Mutating a nanobody against a resolvase/invertase-type recombinase catalytic domain

Target, a resolvase/invertase-type recombinase catalytic domain-containing protein: MTDILGYARVSTQQQDLDSQRHRLTKAGAIRIFEDVISGKIFDRPGLEELIAYARPNDLLCVVRLDRLGRSLKELLETVEYLKECKIGLMSLEEKIDTSSAAGELVFHAYRQHSCEKVL

Starting nanobody: QVQLQESGGGLVQAGGSLRLSCAVSGIRVLRYTMYWYRQAPGKQRELVAIIRILAPNRYADSAKGRFTISRDNTKNTVYLQMDNLKPEDTAVYYCNAERVKESYWGQGTQVTVSS

Here is the predicted structure of the unmutated complex.
Amino acid sequence: MTDILGYARVSTQQQDLDSQRHRLTKAGAIRIFEDVISGKIFDRPGLEELIAYARPNDLLCVVRLDRLGRSLKELLETVEYLKECKIGLMSLEEKIDTSSAAGELVFHAYRQHSCEKVL
Amino acid sequence: QVQLQESGGGLVQAGGSLRLSCAVSGIRVLRYTMYWYRQAPGKQRELVAIIRILAPNRYADSAKGRFTISRDNTKNTVYLQMDNLKPEDTAVYYCNAERVKESYWGQGTQVTVSS
């Protein structure tokens, strides 16, 4: 059985965190892992704990992909790590769900488009 | 069954280099925080380097600039590259894998740096 694991990330706004928790719970997350970002590059203990907790084929669910990284490089590194761990990715706003081949193709298209926009 | 096996230690002259390997079976190294520790005779075991899940590597002050921790996920192996070795680096080096309520240790590999 595939579990949905929620990941929430904010800078300092408690109200935004509560909003993310609510949306992730409604999406089916059985547990929500959280980080408060203060600018430190290694300061994502919530994401580290999620990856340690997850089993192969679990889904990491975020409200938006920018919760996984503030730069394209950081996002892509995170996604590749998840793929190596056999953890799927689900994003509510971008409507991405890599648990299927169709969803993975959609994500590859999103990644390609995002790289071209940066250039 | 989880096993961590260190190798690559030995005798080396000061200024030399060694590369330690920690071959891991039974778990995937990319899902754990991996550590190198060392213990010299009569001293407490001390941290040398850390490779974390999606975070920058960390090093003890004594290792910064000389040692590099790395990981090969296809070989499920963690490395410690040790350059510009000093006699003070003489110790048994241990690989450790940790996550919540899990901790696994290797048997250690001896590094001896002659002056």
């Amino acid at each position: 059985m595939t579990d949905i694991l929620g990941y929430a990330r904010v800078s300092t706004q408690q109200q935004d965190l509560d909003s993310q928790r609510h949306r992730l719970t409604k999406a089916g997350a059985i547990r929500i892992f959280e980080d408060v970002i203060s600018g430190k590059i290694f300061d994502r203990p919530g994401l580290e704990e999620l990856i340690a907790y997850a089993r192969p084929n679990d889904l990491l669910c975020v409200v938006r992909l920018d919760r996984l990284g503030r730069s394209l490089k950081e996002l892509l590194e995170t996604v590749e790590y998840l793929k190596e761990c056999k953890i799927g990715l689900m994003s509510l706003e971008e409507k991405i769900d890599t648990s299927s081949a169709a969803g993975e193709l959609v994500f590859h298209a999103y990644r390609q488009h995002s790289c071209e926009k940066v250039l | 069954q989880v096993q961590l096996q260190e190798s690559g230690g030995g005798l080396v002259q000061a200024g030399g280099s060694l590369r330690l390997s920690c071959a891991v079976s039974g778990i995937r190294v990319l899902r754990y925080t991996m550590y190198w520790y060392r213990q010299a005779p009569g001293k407490q075991r001390e941290l040398v380097a850390i490779i974390r899940i999606l975070a920058p590597n960390r090093y003890a002050d004594s290792a910064k600039g000389r040692f590099t921790i790395s990981r090969d996920n296809t070989k499920n192996t963690v490395y410690l590259q040790m350059d510009n070795l000093k006699p003070e680096d003489t110790a048994v080096y241990y690989c450790n894998a940790e996550r919540v309520k899990e901790s696994y240790w290797g048997q250690g590999t001896q590094v001896t740096v002659s002056s």

The site is mostly helical, with target Leu47, Glu48, Ile51 and Ala52 on one stretch and Thr78, Tyr81, Glu84 and Cys85 on another, bordered by loops. All structures and outcomes here are computed, and no experiment backs them. Numbering is sequential along each chain rather than by an antibody scheme. Each mutant is made from the running best, initially the starting nanobody, and compared with it.

1. R99H in CDR3 decreases predicted affinity. Binder Arg99 rests against target Ala52 and hydrogen-bonds to its backbone. The shorter histidine may not reach, though the mutant has no reliable docked structure to confirm this.

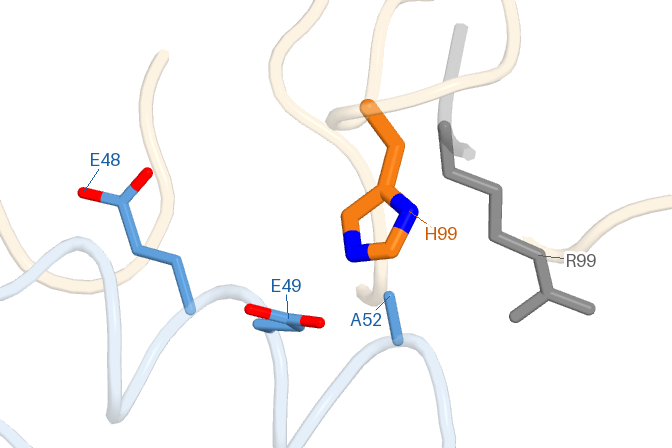
R99H near target Glu48 and Ala52, with the old side chain gray, the new one orange and target residues blue. Here and below, any dashes link polar atoms that lie close in one sampled model; the text goes by what most predictions agree on, which may be fewer bonds.

2. I53P and A55N, both in CDR2, together decrease predicted affinity. Binder Ile53 lies against target Glu48, Ile51 and Tyr81, while Ala55 only grazes Glu48. The mutant's placement is uncertain, and neither mutation can be singled out.

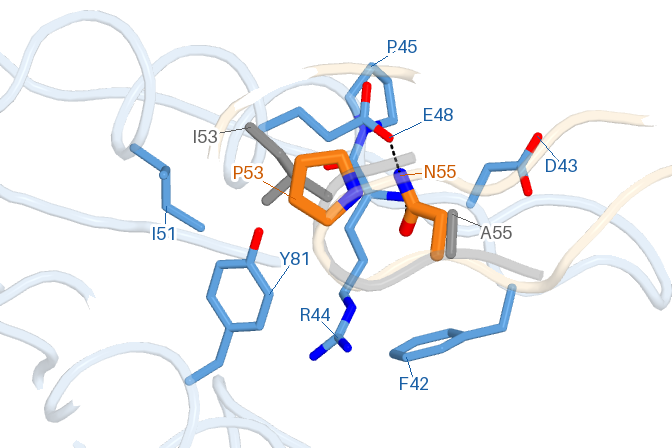
A55N and I53P beside target Asp43, Arg44, Glu48, Ile51 and Tyr81.

3. With L30Y in CDR1 and P56F in CDR2, predicted affinity decreases. Binder Leu30 nestles among target Tyr81, Glu84 and Cys85, and binder Pro56 meets target Phe42. Either aromatic ring could be too bulky, but there is no dependable complex to inspect.

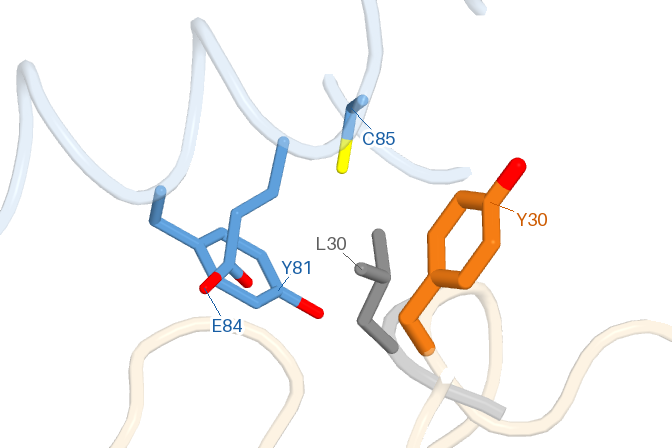
L30Y with target Tyr81, Glu84 and Cys85.

4. R99Y lowers predicted affinity and leaves the binding mode unresolved. Like histidine, tyrosine may be a poor substitute for a long, flexible hydrogen-bond donor reaching the backbone of target Ala52.

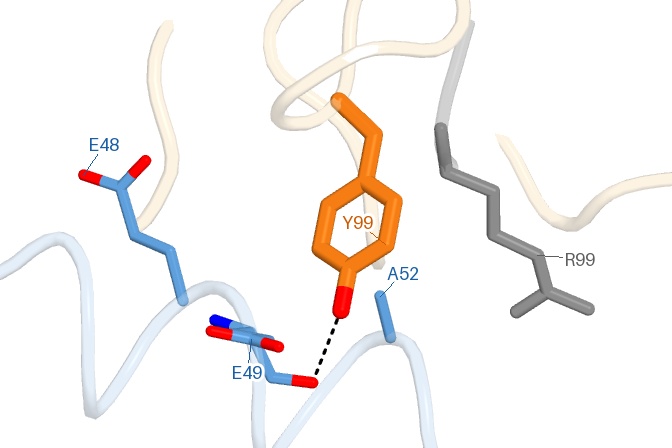
R99Y near target Glu48, Glu49 and Ala52.

5. Combining L30I with R99Y decreases predicted affinity. No clear docking emerges, and since R99Y is unfavorable alone, this says little about how isoleucine suits the patch around target Tyr81.

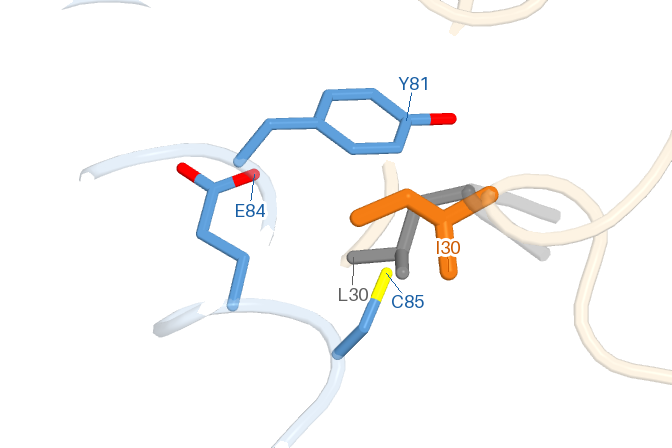
L30I beside target Tyr81, Glu84 and Cys85.

6. I53W brings a decrease in predicted affinity. The large indole may not fit where isoleucine sits between target Glu48, Ile51 and Tyr81, although the mutant cannot be placed reliably.

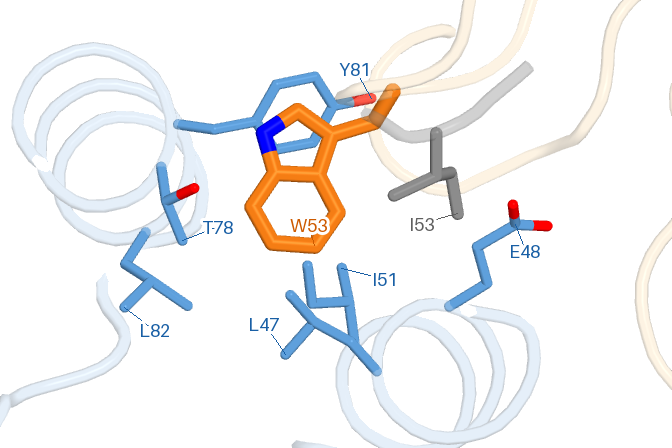
I53W laid onto the earlier design's pose, among target Glu48, Ile51, Thr78 and Tyr81.

7. For L30N, predicted affinity falls, with no trustworthy bound structure. Asparagine is close to leucine in size but polar, which suggests that the patch formed by target Tyr81 and Cys85 prefers a hydrophobic partner.

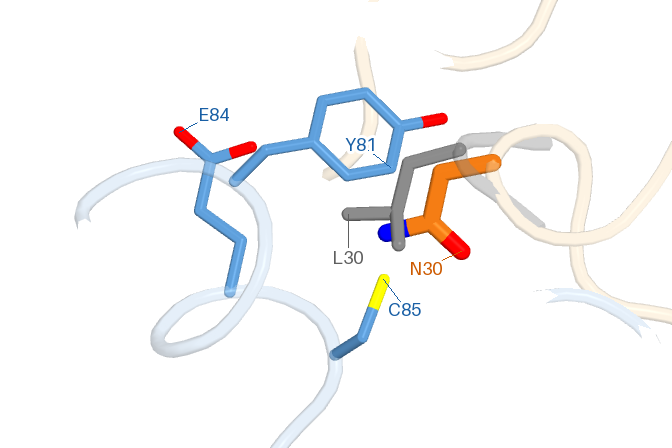
L30N next to target Tyr81, Glu84 and Cys85.

8. R31Q in CDR1 plus A55N increases predicted affinity greatly, making this the running best. Binder Gln31 keeps arginine's hydrogen bonds to the backbone of target Ile51 and Ala54, while binder Arg28 takes over the one to target Cys85. Where alanine made little contact, binder Asn55 touches target Asp43 and hydrogen-bonds to Glu48 and the Arg44 backbone. An amide plausibly suits this polar edge, but neither mutation is tested alone, and A55N also appears in the unfavorable second mutant.

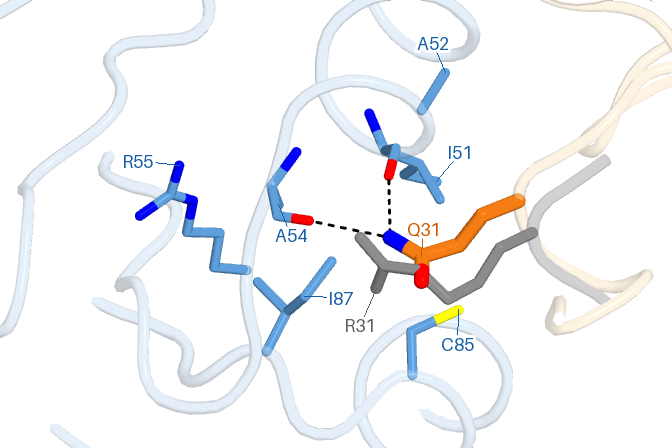
R31Q with target Ile51, Ala54 and Cys85.

9. L30F with R99Y sharply decreases predicted affinity. Rings replace both the leucine against target Tyr81 and the arginine bonded to target Ala52, and no convincing complex results. Given the earlier cost of R99Y, phenylalanine's share is unknown.

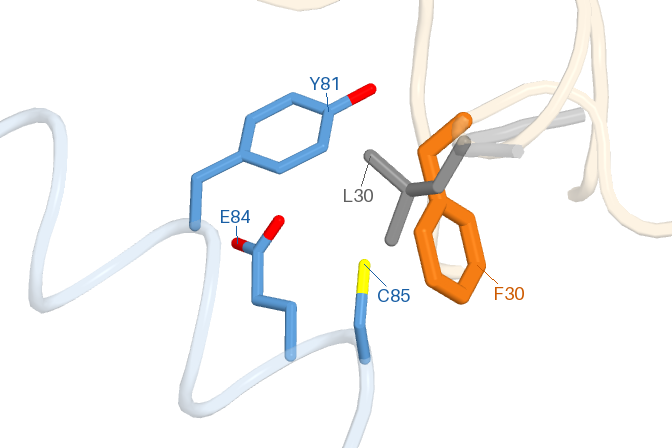
L30F near target Tyr81, Glu84 and Cys85.

10. P56R increases predicted affinity and is carried forward. Proline now only brushes target Phe42 and Asp43, whereas arginine hydrogen-bonds to the Phe42 backbone. Its neighbors adjust too: binder Leu54 gains a backbone hydrogen bond to target Tyr81, binder Asn55 trades contact with Asp43 for Tyr81, and target Glu48 loses a hydrogen bond from binder Thr33 and packing from Arg52. The gain may reflect this rearrangement, or a positive charge beside acidic target residues.

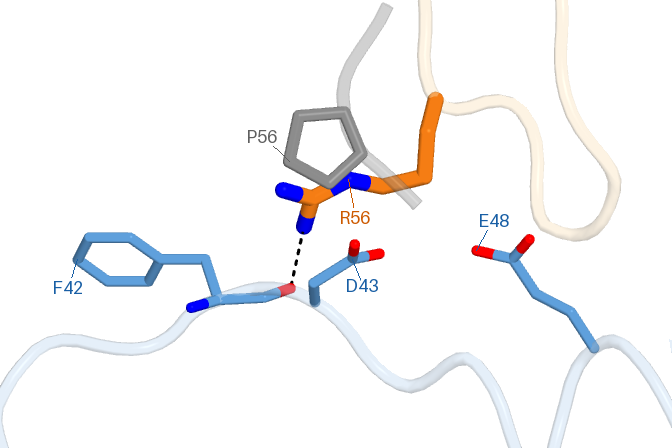
P56R beside target Phe42, Asp43 and Glu48.

11. T33K, I53P and V100L leave predicted affinity about the same and are not kept. Binder positions 33 (CDR1) and 100 (CDR3) make no lasting target contact before or after. Pro53 holds on to target Glu48 and Ile51 but gives up Ala52 and Tyr81, while binder Arg52 settles against Glu48 again. Proline thus seems tolerable in this background.

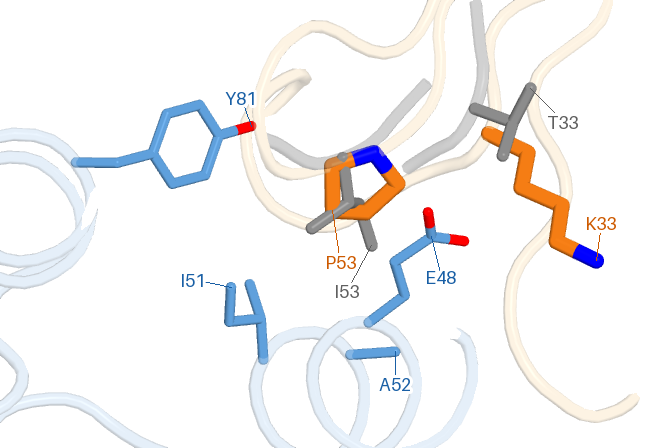
I53P and T33K with target Glu48, Ile51, Ala52 and Tyr81.

12. After Q31Y and L54V, predicted affinity drops steeply, and the docking becomes uncertain. Tyrosine removes the amide that bonds to the target backbone, and valine shortens a CDR2 side chain spanning target Leu47, Ile51, Thr78 and Tyr81. Either loss could be responsible.

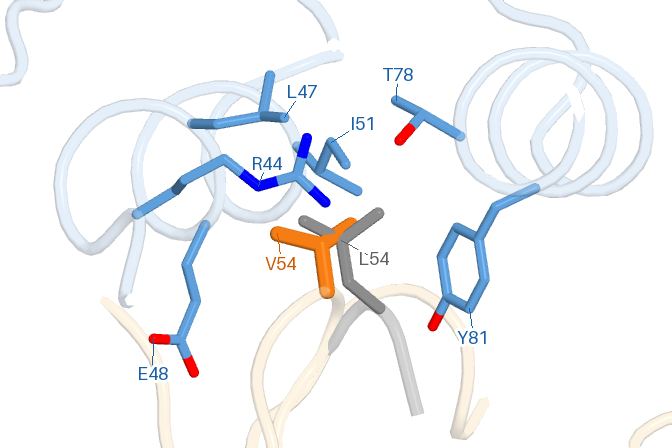
L54V among target Leu47, Ile51, Thr78 and Tyr81.

13. L30I, R58D and V100L increase predicted affinity, and all three enter the running best. Binder Ile30 keeps leucine's contacts, Leu100 now reaches target Tyr53, and CDR2 position 58 has no stable target contact either way. Binder Arg56 gains a salt bridge to target Glu48 as Arg52 loses its bridges to Asp43 and Glu48, and binder Arg28 moves its hydrogen bond from the backbone of target Cys85 to that of Glu84. The added hydrophobic contact may help, but no single mutation can take the credit.

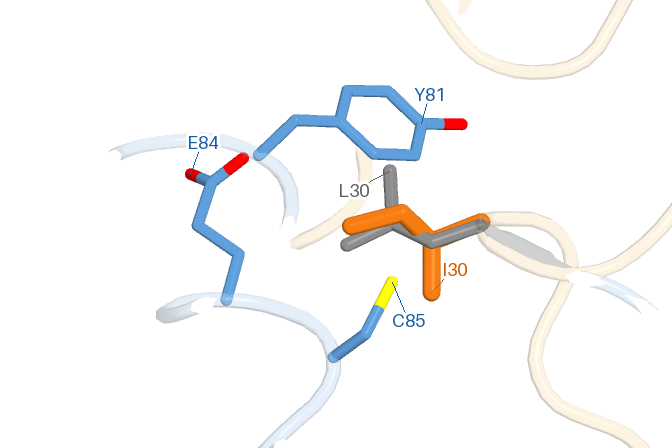
L30I with target Tyr81, Glu84 and Cys85.

14. I30Y, R52F and R99K produce a large decrease in predicted affinity. Binder Tyr30 and Lys99 keep their predecessors' contacts, while Phe52 in CDR2 only skims target Glu48 and Tyr81, where arginine lay against Glu48. A phenyl ring seems a poor partner for that acid, but its effect is not isolated.

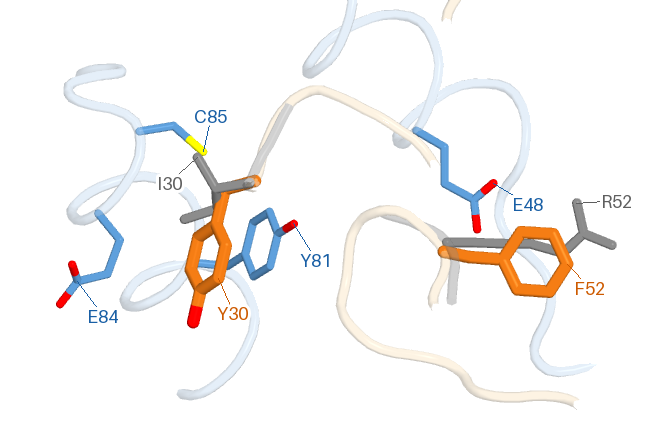
I30Y and R52F near target Glu48, Tyr81, Glu84 and Cys85.

15. I30Y alone decreases predicted affinity greatly, so it could account for the previous result. Tyrosine still touches target Tyr81, Glu84 and Cys85, but binder Leu54 loses target Thr78 and binder Asn55 picks up Tyr81. The ring may nudge the nanobody out of position, though these modest changes hardly explain so large a drop.

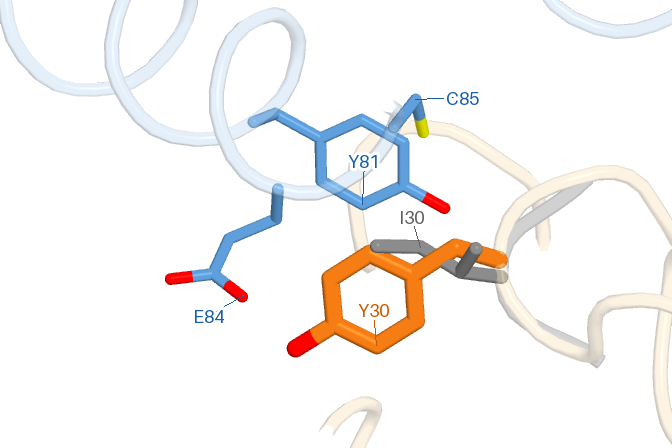
I30Y beside target Tyr81, Glu84 and Cys85.

16. With I30L, I53V and R99L, predicted affinity falls sharply. Binder Leu30 keeps the same partners, but Val53 no longer reaches target Ala52, and Leu99 loses steady contact altogether. Leucine's side chain cannot hydrogen-bond to the Ala52 backbone, a plausible cause given the other position 99 mutants, although the accompanying mutations may contribute.

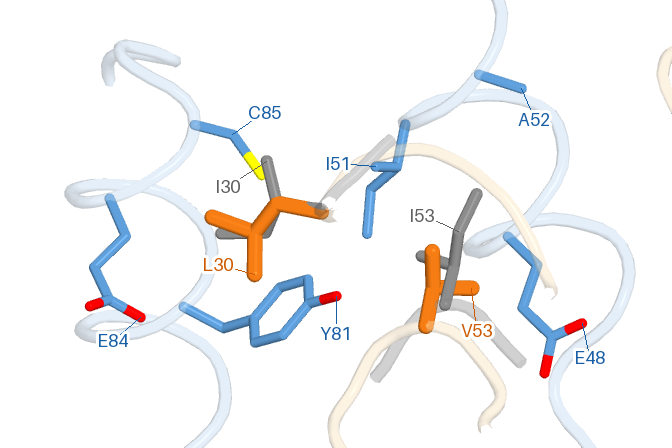
I30L and I53V among target Ile51, Ala52, Tyr81 and Cys85.

17. R52K with I53P leaves predicted affinity essentially unchanged, so the running best stands. Binder Lys52 preserves the positive charge against target Glu48. Pro53 again gives up target Ala52 and Tyr81, perhaps offset by a new hydrogen bond from binder Arg99 to the backbone of target Ala54.

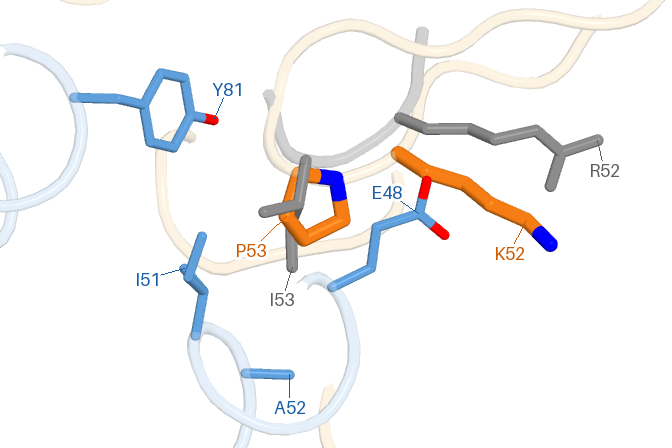
I53P and R52K with target Glu48, Ile51, Ala52 and Tyr81.

18. L54K decreases predicted affinity. Lysine still lies along target Ile51, Thr78 and Tyr81 and adds a hydrogen bond to Thr78, but loses Leu47. That bond probably does not repay the cost of placing a charge in a largely hydrophobic pocket.

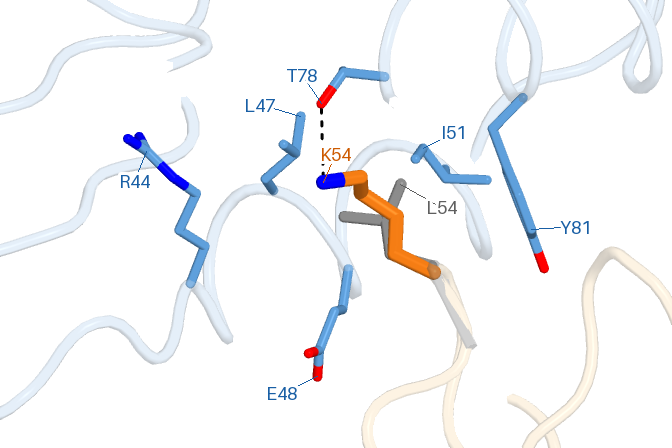
L54K among target Leu47, Ile51, Thr78 and Tyr81.

The best design overall is mutant 13, which carries L30I, R31Q, A55N, P56R, R58D and V100L. Its predicted affinity is far above the starting nanobody's, and its interface is modelled with confidence.

Final sequence: QVQLQESGGGLVQAGGSLRLSCAVSGIRVIQYTMYWYRQAPGKQRELVAIIRILNRNDYADSAKGRFTISRDNTKNTVYLQMDNLKPEDTAVYYCNAERLKESYWGQGTQVTVSS

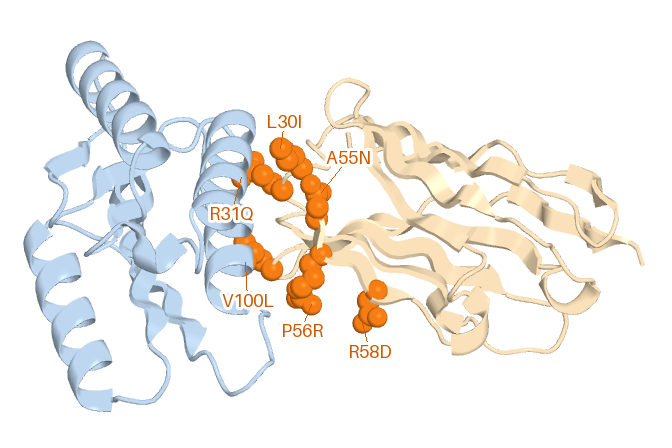
The whole final complex, with the target pale blue, the binder pale orange and side chains that differ from the start as orange spheres.

Against this target, the predictions favor an aliphatic center: binder Leu54 between target Leu47, Ile51, Thr78 and Tyr81, isoleucine or leucine at position 30 against Tyr81, Glu84 and Cys85, and a compact residue such as isoleucine at 53. Around it, they favor donors that reach the target backbone, with binder Gln31 bonding to Ile51 and Ala54, and binder Arg99 to Ala52. At the acidic edge they favor binder Arg56, which ends up salt-bridged to target Asp43 and Glu48. Binder Gln31, Asn55, Asp58 and Leu100 are supported only as parts of combinations. The changes predicted to be worth avoiding are tyrosine or asparagine at binder position 30, tryptophan at 53, lysine at 54, and histidine, tyrosine or probably leucine at 99.